Researcher: A phenylalanine sits on one of the target's helices, beside a stretch of leucines and isoleucines. The target is a phytoene/squalene synthase family protein from Flavobacteriales, possibly a single domain of it, and the binder is a nanobody.

Target sequence: MKEIFDIVSYRSSEITTKLYSTSFSLGIKALDRELHKPIYAIYGFVRLADEIVDTFHNFDKETLLSKFKHDTHESIKDKISLNPILNSFQDVVNSYNIDLDLVDTF

Starting nanobody: EVQLVESGGGLVQAGGSLRLSCVASGIDSDFDFNAWYRQPPGNERDWVATILAWATLYADSVKGRFTVSRDNAKNTLYLQMNSLEPEDTATYYCWDVSDGIWGQGTLVTVSS

The two are predicted to dock like this:
């Protein structure tokens, strides 16, 4: 049931946001309520991308980043990803028509 | 201490353009989660745009006309406003969402 998976995906991005940054979580609460879920989804995506670039030094970052970029584009095209972070992100991208060129700049 | 200073507001004719700037000063290693809000005269503060790293979101009322961007080297957030309408008249505020800091605002007046 994709509806349940979408709920799980947005909750995963919310959990990611809260674990990685208290200040981001507090800032998000001050935004209009309609923005909370989409902003959590975007933050979870950005955080995962930043971890590949800045944190996973003991791993093959170029391969991980290449796979991450590929999976991101496929998720937006397919309107689904089995990665919960990418799944909520693609839903936001497709709902808000976010510029894909900006996604490629990381 | 982080401070945000908006500039670029002023009087402009309908159909015109303005570019707002928001300069962050102080220690700000993560000036990457920011928003523009606006407060029309006599009304509540309304969301305009958000930028988080590479991602941008816009209110429906400004989509296609406004563009938010950031210059990380200058710790500066921009709002390019095109095709301005009288309904865009407001005080525009920059917000560093992660630090919880607002700027003091810059007034934009769009005349018909």
């Amino acid at each position: 049931m994709k509806e349940i998976f979408d709920i799980v995906s947005y909750r995963s991005s919310e959990i990611t946001t809260k674990l990685y940054s208290t200040s981001f979580s507090l800032g998000i609460k001050a935004l209009d309520r309609e923005l909370h879920k989409p902003i959590y989804a975007i933050y979870g995506f950005v955080r995962l991308a930043d971890e590949i670039v800045d944190t996973f030094h003991n791993f093959d970052k170029e391969t991980l980043l290449s796979k991450f970029k590929h999976d991101t584009h496929e998720s937006i095209k397919d309107k689904i990803s089995l990665n919960p972070i990418l799944n909520s992100f693609q839903d936001v991208v497709n709902s808000y028509n976010i510029d894909l060129d900006l996604v490629d700049t990381f | 201490e982080v401070q945000l200073v908006e500039s670029g507001g002023g009087l402009v004719q309908a159909g015109g353009s303005l570019r707002l700037s928001c300069v962050a000063s102080g220690i700000d290693s993560d000036f990457d989660f920011n928003a523009w809000y606006r407060q029309p005269p006599g009304n509540e503060r309304d969301w305009v745009a958000t930028i988080l790293a590479w991602a941008t979101l816009y209110a429906d009322s400004v989509k296609g006309r406004f563009t938010v961007s950031r210059d990380n080297a200058k710790n500066t957030l921009y709002l390019q406003m095109n095709s301005l309408e009288p309904e865009d008249t407001a005080t525009y505020y920059c917000w560093d969402v992660s630090d919880g800091i607002w700027g003091q605002g810059t007034l934009v007046t769009v005349s018909s």

How do they meet?

Modeller: That phenylalanine is Phe24, numbering sequentially along each chain rather than by an antibody scheme. It touches all three binder loops: Phe33 in CDR1, Leu52 in CDR2 and Ser98 in CDR3. CDR2 also covers the target's Ile42, Val46 and Leu102, while framework residues Tyr37 and Trp47 meet the target's Leu31 and Leu35. All structures and binding outcomes here are computed, so experiments might show something different.

Researcher: What does Leu57Ile do in CDR2?

Modeller: Computed binding is about level, so the starting design remains the current lead. Leucine touches the target's Ile39, Ile42, Tyr96 and Ile98, whereas isoleucine keeps only Tyr96, and binder Ala53 and Ala55 lose contacts too. The contacts don't explain why this costs so little.

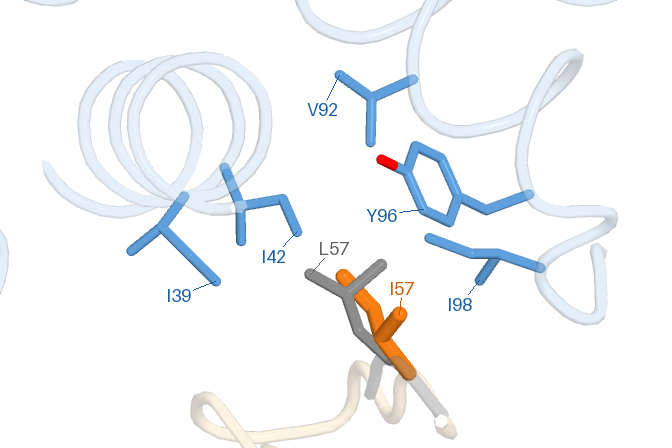
Leu57Ile, with the old side chain in gray, the new one in orange, and target residues including Ile39, Ile42 and Tyr96 in blue. Only one of the repeated predictions is pictured each time, with dashes for its possible hydrogen bonds; the description keeps to bonds found in a majority of the models.

Researcher: And Leu52Val, in the same loop?

Modeller: The modelled interface improves, and this mutant becomes the current lead. Valine keeps the target's Phe24 and Ile42 and trades Tyr43 for Ile39, while binder Phe33 gains target Gly27. Its shape may let the two binder residues settle together against the helices.

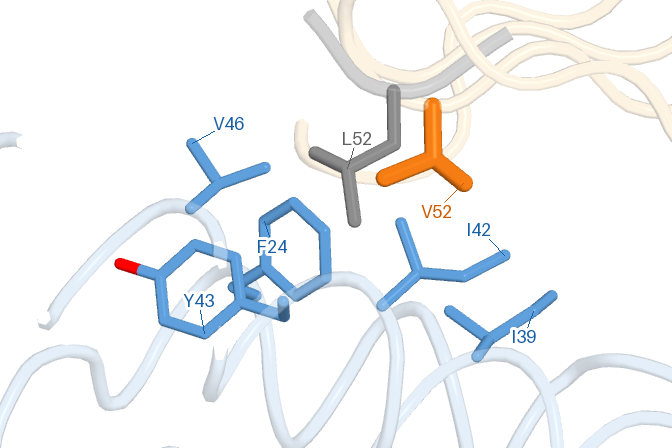
Leu52Val among target Phe24, Ile39, Ile42 and Tyr43.

Researcher: With Val52 in place, what about Phe33Pro in CDR1?

Modeller: It is predicted to impair binding, so Phe33 stays. The phenyl ring spans the target's Phe24, Gly27, Ile28, Leu31 and Ile39, but proline reaches only Phe24. Binder Val52 and Leu57 also lose contacts. Proline restricts the backbone, which may matter more than the missing ring.

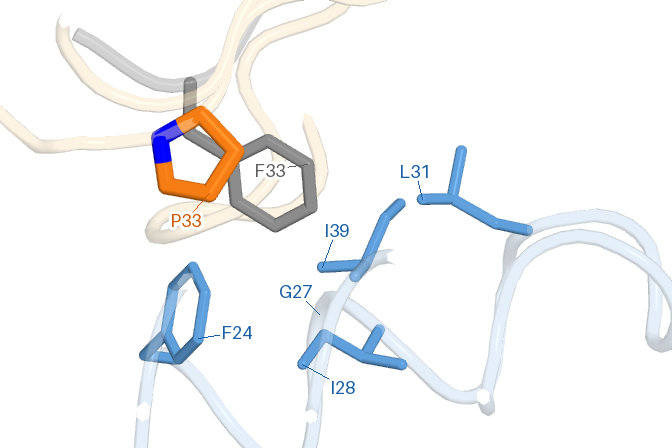
Phe33Pro facing target Phe24, Ile28, Leu31 and Ile39.

Researcher: How does Thr50Ser fare in CDR2?

Modeller: Computed binding goes down, and the mutation is dropped. Threonine only grazes the target's Leu31, Leu35 and Ile39, and serine makes no lasting contact. Neighbouring contacts are both gained and lost. Threonine's methyl group may help fill this nonpolar spot.

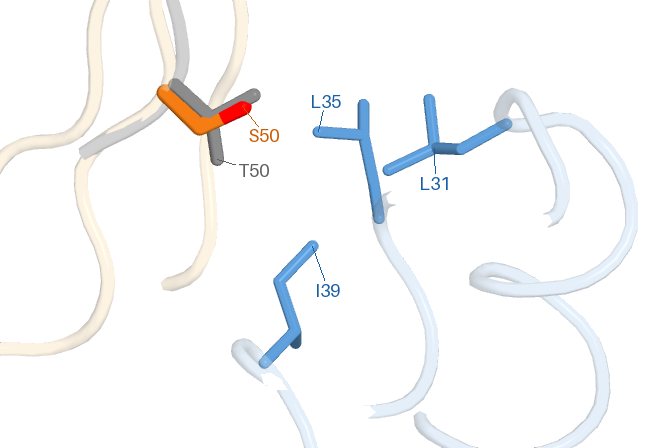
Thr50Ser near target Leu31, Leu35 and Ile39.

Researcher: What about Ser98Thr in CDR3?

Modeller: Predicted binding hardly moves, so Ser98 stays. Serine brushes the target's Ser23 and Phe24, while threonine rests more fully against Ser23, with no evident benefit.

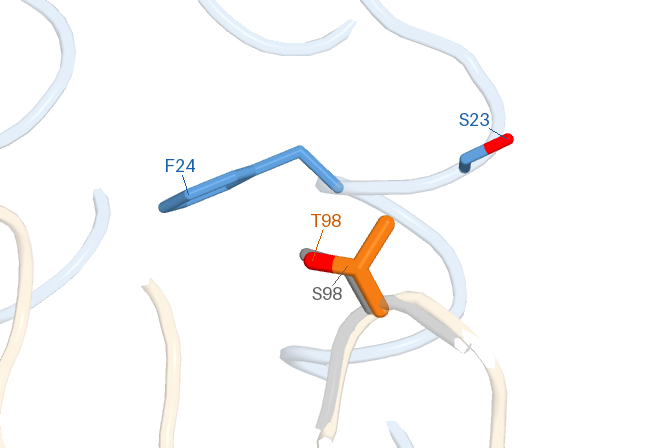
Ser98Thr beside target Ser23 and Phe24.

Researcher: What happens with Phe33Tyr?

Modeller: This mutant is expected to be a weaker binder and is set aside. The ring keeps the target's Phe24 and reaches Tyr43, but leaves Gly27, Ile28, Leu31 and Ile39. Its hydroxyl may be hard to bury there. A new hydrogen bond from binder Tyr37 to the backbone of target Asp32 apparently doesn't compensate.

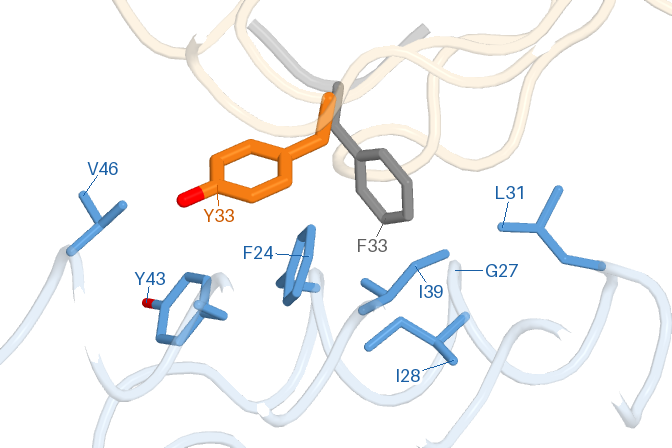
Phe33Tyr with target Phe24, Ile28, Leu31, Ile39 and Tyr43.

Researcher: And Phe33Asp?

Modeller: Computed binding goes down sharply, and the current lead stands. No reliable bound arrangement emerges, so there are no new contacts to read. Placing a charge among the nonpolar residues that surround the ring probably costs too much, since aspartate must shed its water.

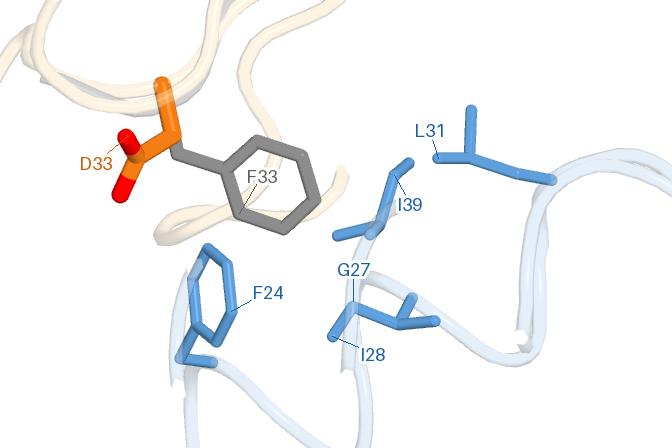
Phe33Asp with target Phe24, Ile28, Leu31 and Ile39.

Researcher: What does Thr50Asn do?

Modeller: The modelled interface deteriorates, so Thr50 is retained. Asparagine sits against the target's Ile39, which threonine only skims, but its polar amide probably suits that surface poorly. Like serine, it lacks threonine's methyl group.

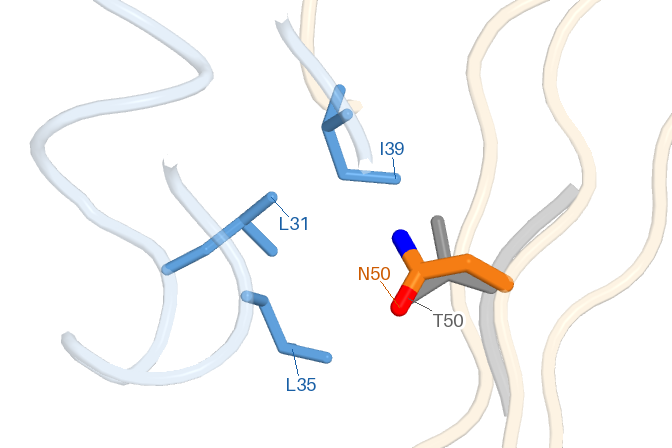
Thr50Asn near target Leu31, Leu35 and Ile39.

Researcher: How about Phe33Ala?

Modeller: Predicted binding is about the same, and the current lead keeps Phe33. Of the ring's target contacts, alanine retains only Phe24, but binder Tyr37 gains packing and hydrogen bonds with target Asp32, including its backbone. That may offset the loss. The ring therefore seems dispensable, suggesting that proline, tyrosine and aspartate bring problems of their own.

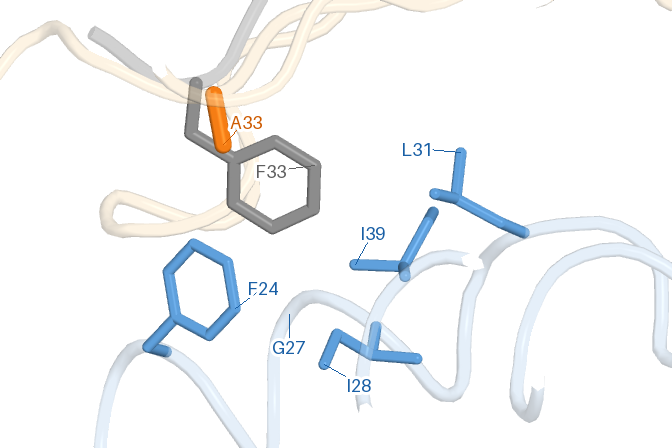
Phe33Ala facing target Phe24, Gly27, Ile28 and Leu31.

Researcher: What follows from Leu57Arg?

Modeller: It is predicted to diminish binding greatly and is not kept. Leucine lies against the target's Ile39, Ile42 and Tyr96, whereas the mutant cannot be placed with confidence. A long, charged side chain is a likely mismatch for that hydrophobic patch.

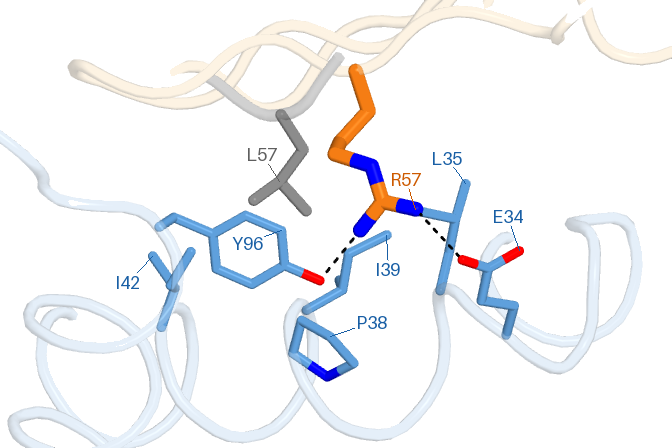
Leu57Arg with target Glu34, Pro38, Ile39, Ile42 and Tyr96.

Researcher: And Val52Met?

Modeller: Computed binding holds steady, leaving Val52 in place. Methionine keeps the target's Phe24 and Ile39 but loses Ile42. Binder Thr56 and Tyr58 gain backbone hydrogen bonds to target Asp99 and Asn97, while binder Trp54 loses target Phe45, Phe89 and Val103. These changes may cancel. Since methionine is tolerated, small size alone cannot explain valine's advantage over leucine.

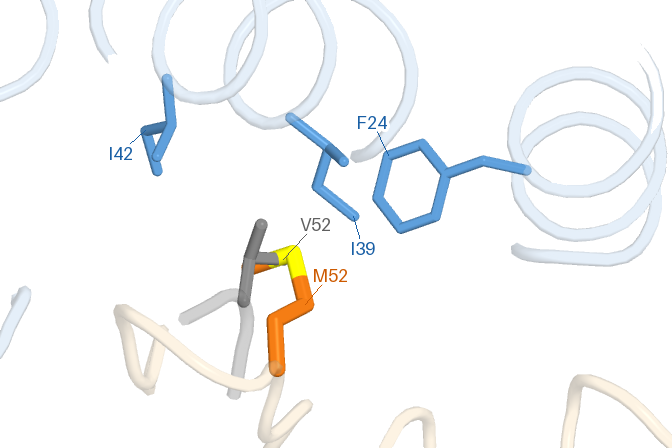
Val52Met beside target Phe24, Ile39 and Ile42.

Researcher: What about Trp54Tyr in CDR2?

Modeller: The modelled interface is about as good as before, and Trp54 stays. Tryptophan touches the target's Phe45, Phe89, Leu102 and Val103. Tyrosine touches Leu102 and Thr105, and binder Ala55 picks up target Ile98. Either aromatic side chain seems acceptable here.

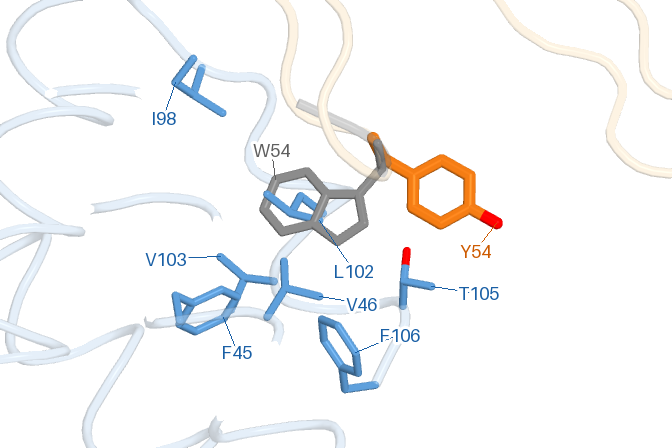
Trp54Tyr among target Phe45, Leu102, Val103 and Thr105.

Researcher: How does Thr56Ser, further along that loop, compare?

Modeller: Binding is predicted to be essentially unchanged, so Thr56 remains. Threonine has only a glancing contact with the target's Ile98, and serine has none that persists, so there seems little to lose.

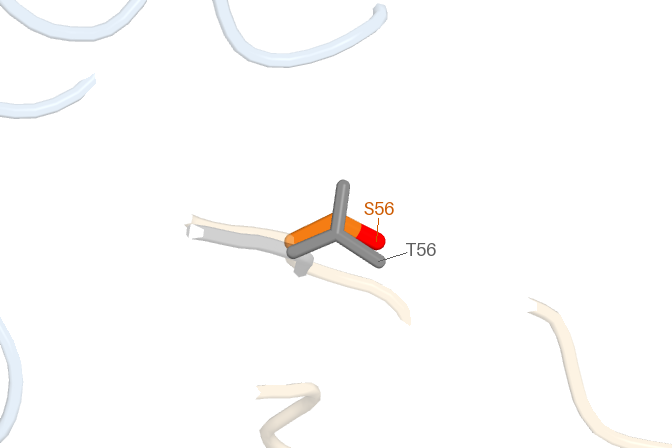
Thr56Ser, with no target residue near enough to be drawn.

Researcher: What does Phe33Trp do?

Modeller: This mutant is expected to be a far weaker binder and is discarded. Its position on the target is too uncertain to give contacts. The larger indole may not fit where phenylalanine lies between the target's Phe24, Leu31 and Ile39.

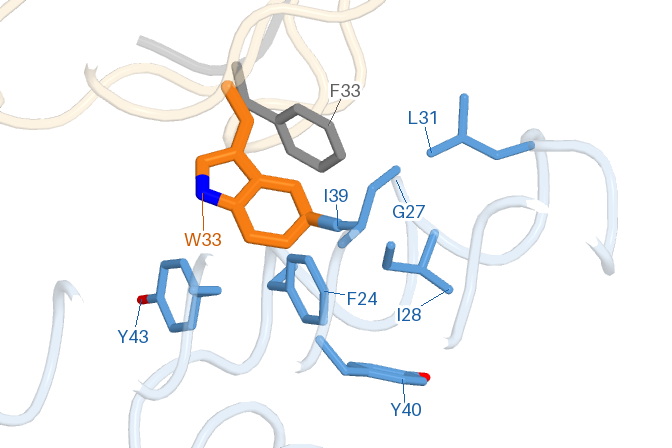
Phe33Trp with target Phe24, Leu31, Ile39, Tyr40 and Tyr43.

Researcher: And Leu57Tyr?

Modeller: It is predicted to impair binding severely, so Leu57 stays. No dependable complex emerges to compare with leucine's packing on the target's Ile39, Ile42 and Tyr96. With isoleucine tolerated and arginine not, the site seems to prefer a medium-sized aliphatic side chain.

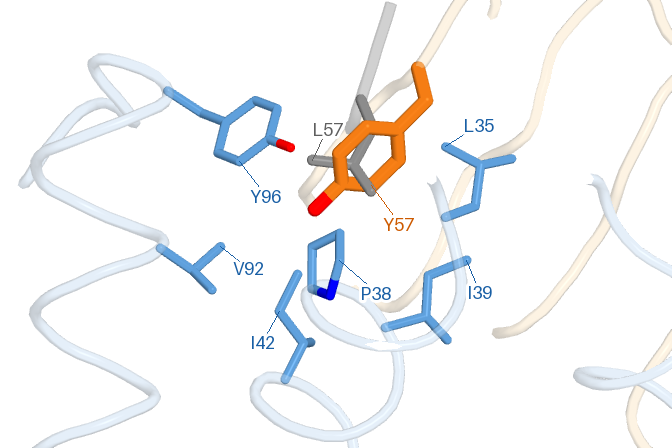
Leu57Tyr with target Pro38, Ile39, Ile42 and Tyr96.

Researcher: What about Ala35Ile in CDR1?

Modeller: The modelled interface deteriorates markedly, and Ala35 is kept. Alanine has no stable target contact, while isoleucine reaches the target's Leu31. However, the nanobody shifts: its Phe33 loses target Gly27 and Leu31, and its Val52 loses target Phe24. The added bulk probably pushes the surfaces out of register.

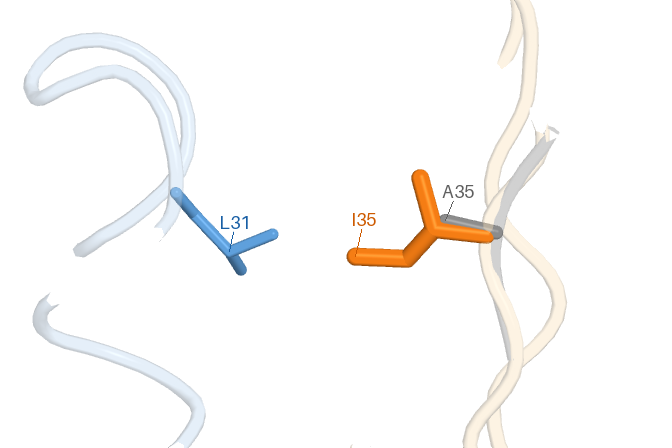
Ala35Ile next to target Leu31.

Researcher: How does Val97Asn fare in CDR3?

Modeller: Computed binding goes up, making this mutant the current lead. Valine rests on the target's Gly27 and Leu31, whereas asparagine only lightly touches Ser23, Phe24 and Gly27. Elsewhere, binder Ala35 now meets target Leu31, and binder Tyr37 hydrogen-bonds to the backbone and side chain of target Asp32, although binder Leu57 loses target Ile39. The benefit may be indirect, with valine's removal letting that target loop settle against the nanobody.

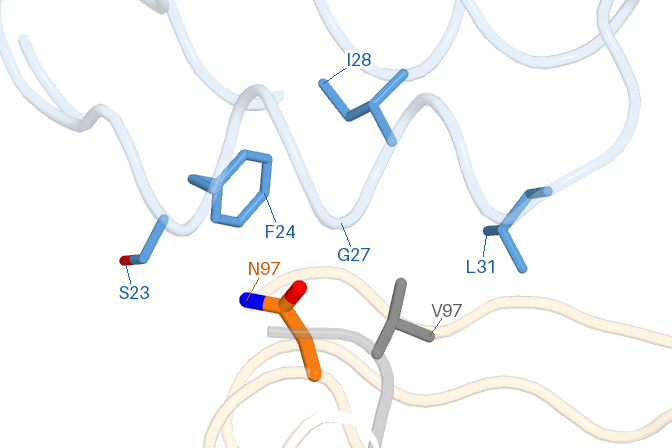
Val97Asn near target Ser23, Phe24, Gly27 and Leu31.

Researcher: With Val52 and Asn97 in place, what does Ala55Ile do in CDR2?

Modeller: It is predicted to boost binding, and the mutant becomes the current lead. Alanine touches only the target's Ile42, while isoleucine also reaches Ile98 and Leu102, plausibly filling spare hydrophobic space. Binder Trp54 leaves target Phe45 and Phe89 but gains Thr105 and a hydrogen bond to the Leu102 backbone. Binder Thr56 also meets Leu102, while binder Val52 loses target Ile39.

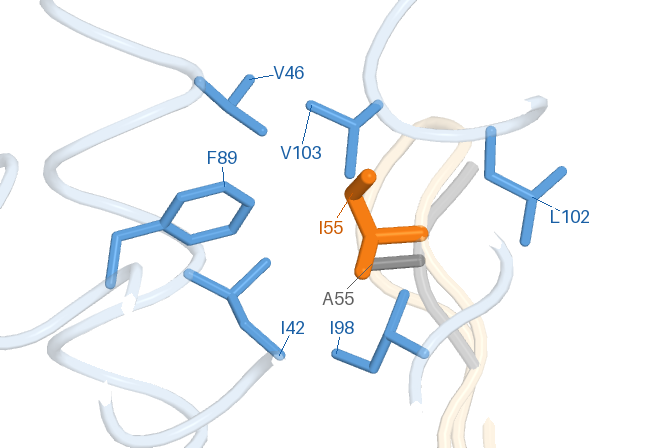
Ala55Ile among target Ile42, Val46, Ile98 and Leu102.

Researcher: Which design is best overall?

Modeller: The one carrying Leu52Val, Ala55Ile and Val97Asn. It is expected to be a far stronger binder than the starting nanobody, and its interface is predicted with confidence.

Final nanobody: EVQLVESGGGLVQAGGSLRLSCVASGIDSDFDFNAWYRQPPGNERDWVATIVAWITLYADSVKGRFTVSRDNAKNTLYLQMNSLEPEDTATYYCWDNSDGIWGQGTLVTVSS

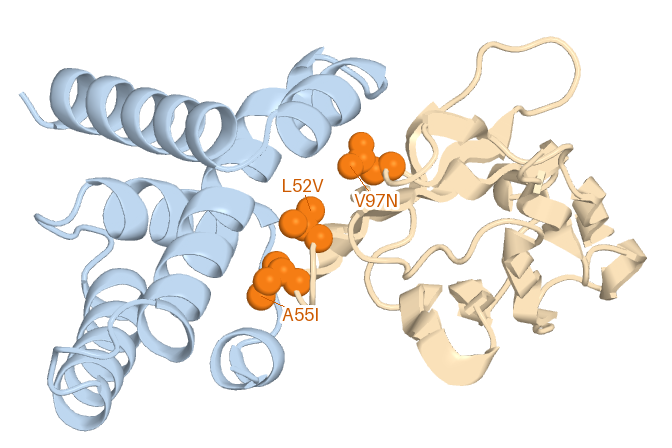
The whole final complex, with the target in pale blue, the binder in pale orange, and the Leu52Val, Ala55Ile and Val97Asn side chains as orange spheres.

Researcher: What does this target want from a binder?

Modeller: The predictions favor a closely fitted hydrophobic face, much of it from CDR2. That means valine or methionine at binder position 52 against target Phe24, an aromatic at 54 against target Leu102, isoleucine at 55 bridging target Ile42, Ile98 and Leu102, and leucine or isoleucine at 57 against target Tyr96. Threonine is preferred at 50.

Around the target's Leu31, which binder Trp95 also covers, they favor phenylalanine or alanine at binder position 33, a small residue at 35, and asparagine over valine at 97. Binder Tyr37 supplies hydrogen bonds to target Asp32, though no mutant tests it directly. Swapping serine and threonine at binder positions 56 and 98 makes little difference.

The predictions disfavor proline, aspartate or rings larger than phenylalanine's at binder position 33, added bulk at 35, serine or asparagine at 50, and arginine or tyrosine at 57. Extra hydrophobic bulk appears to help only where the target leaves room for it.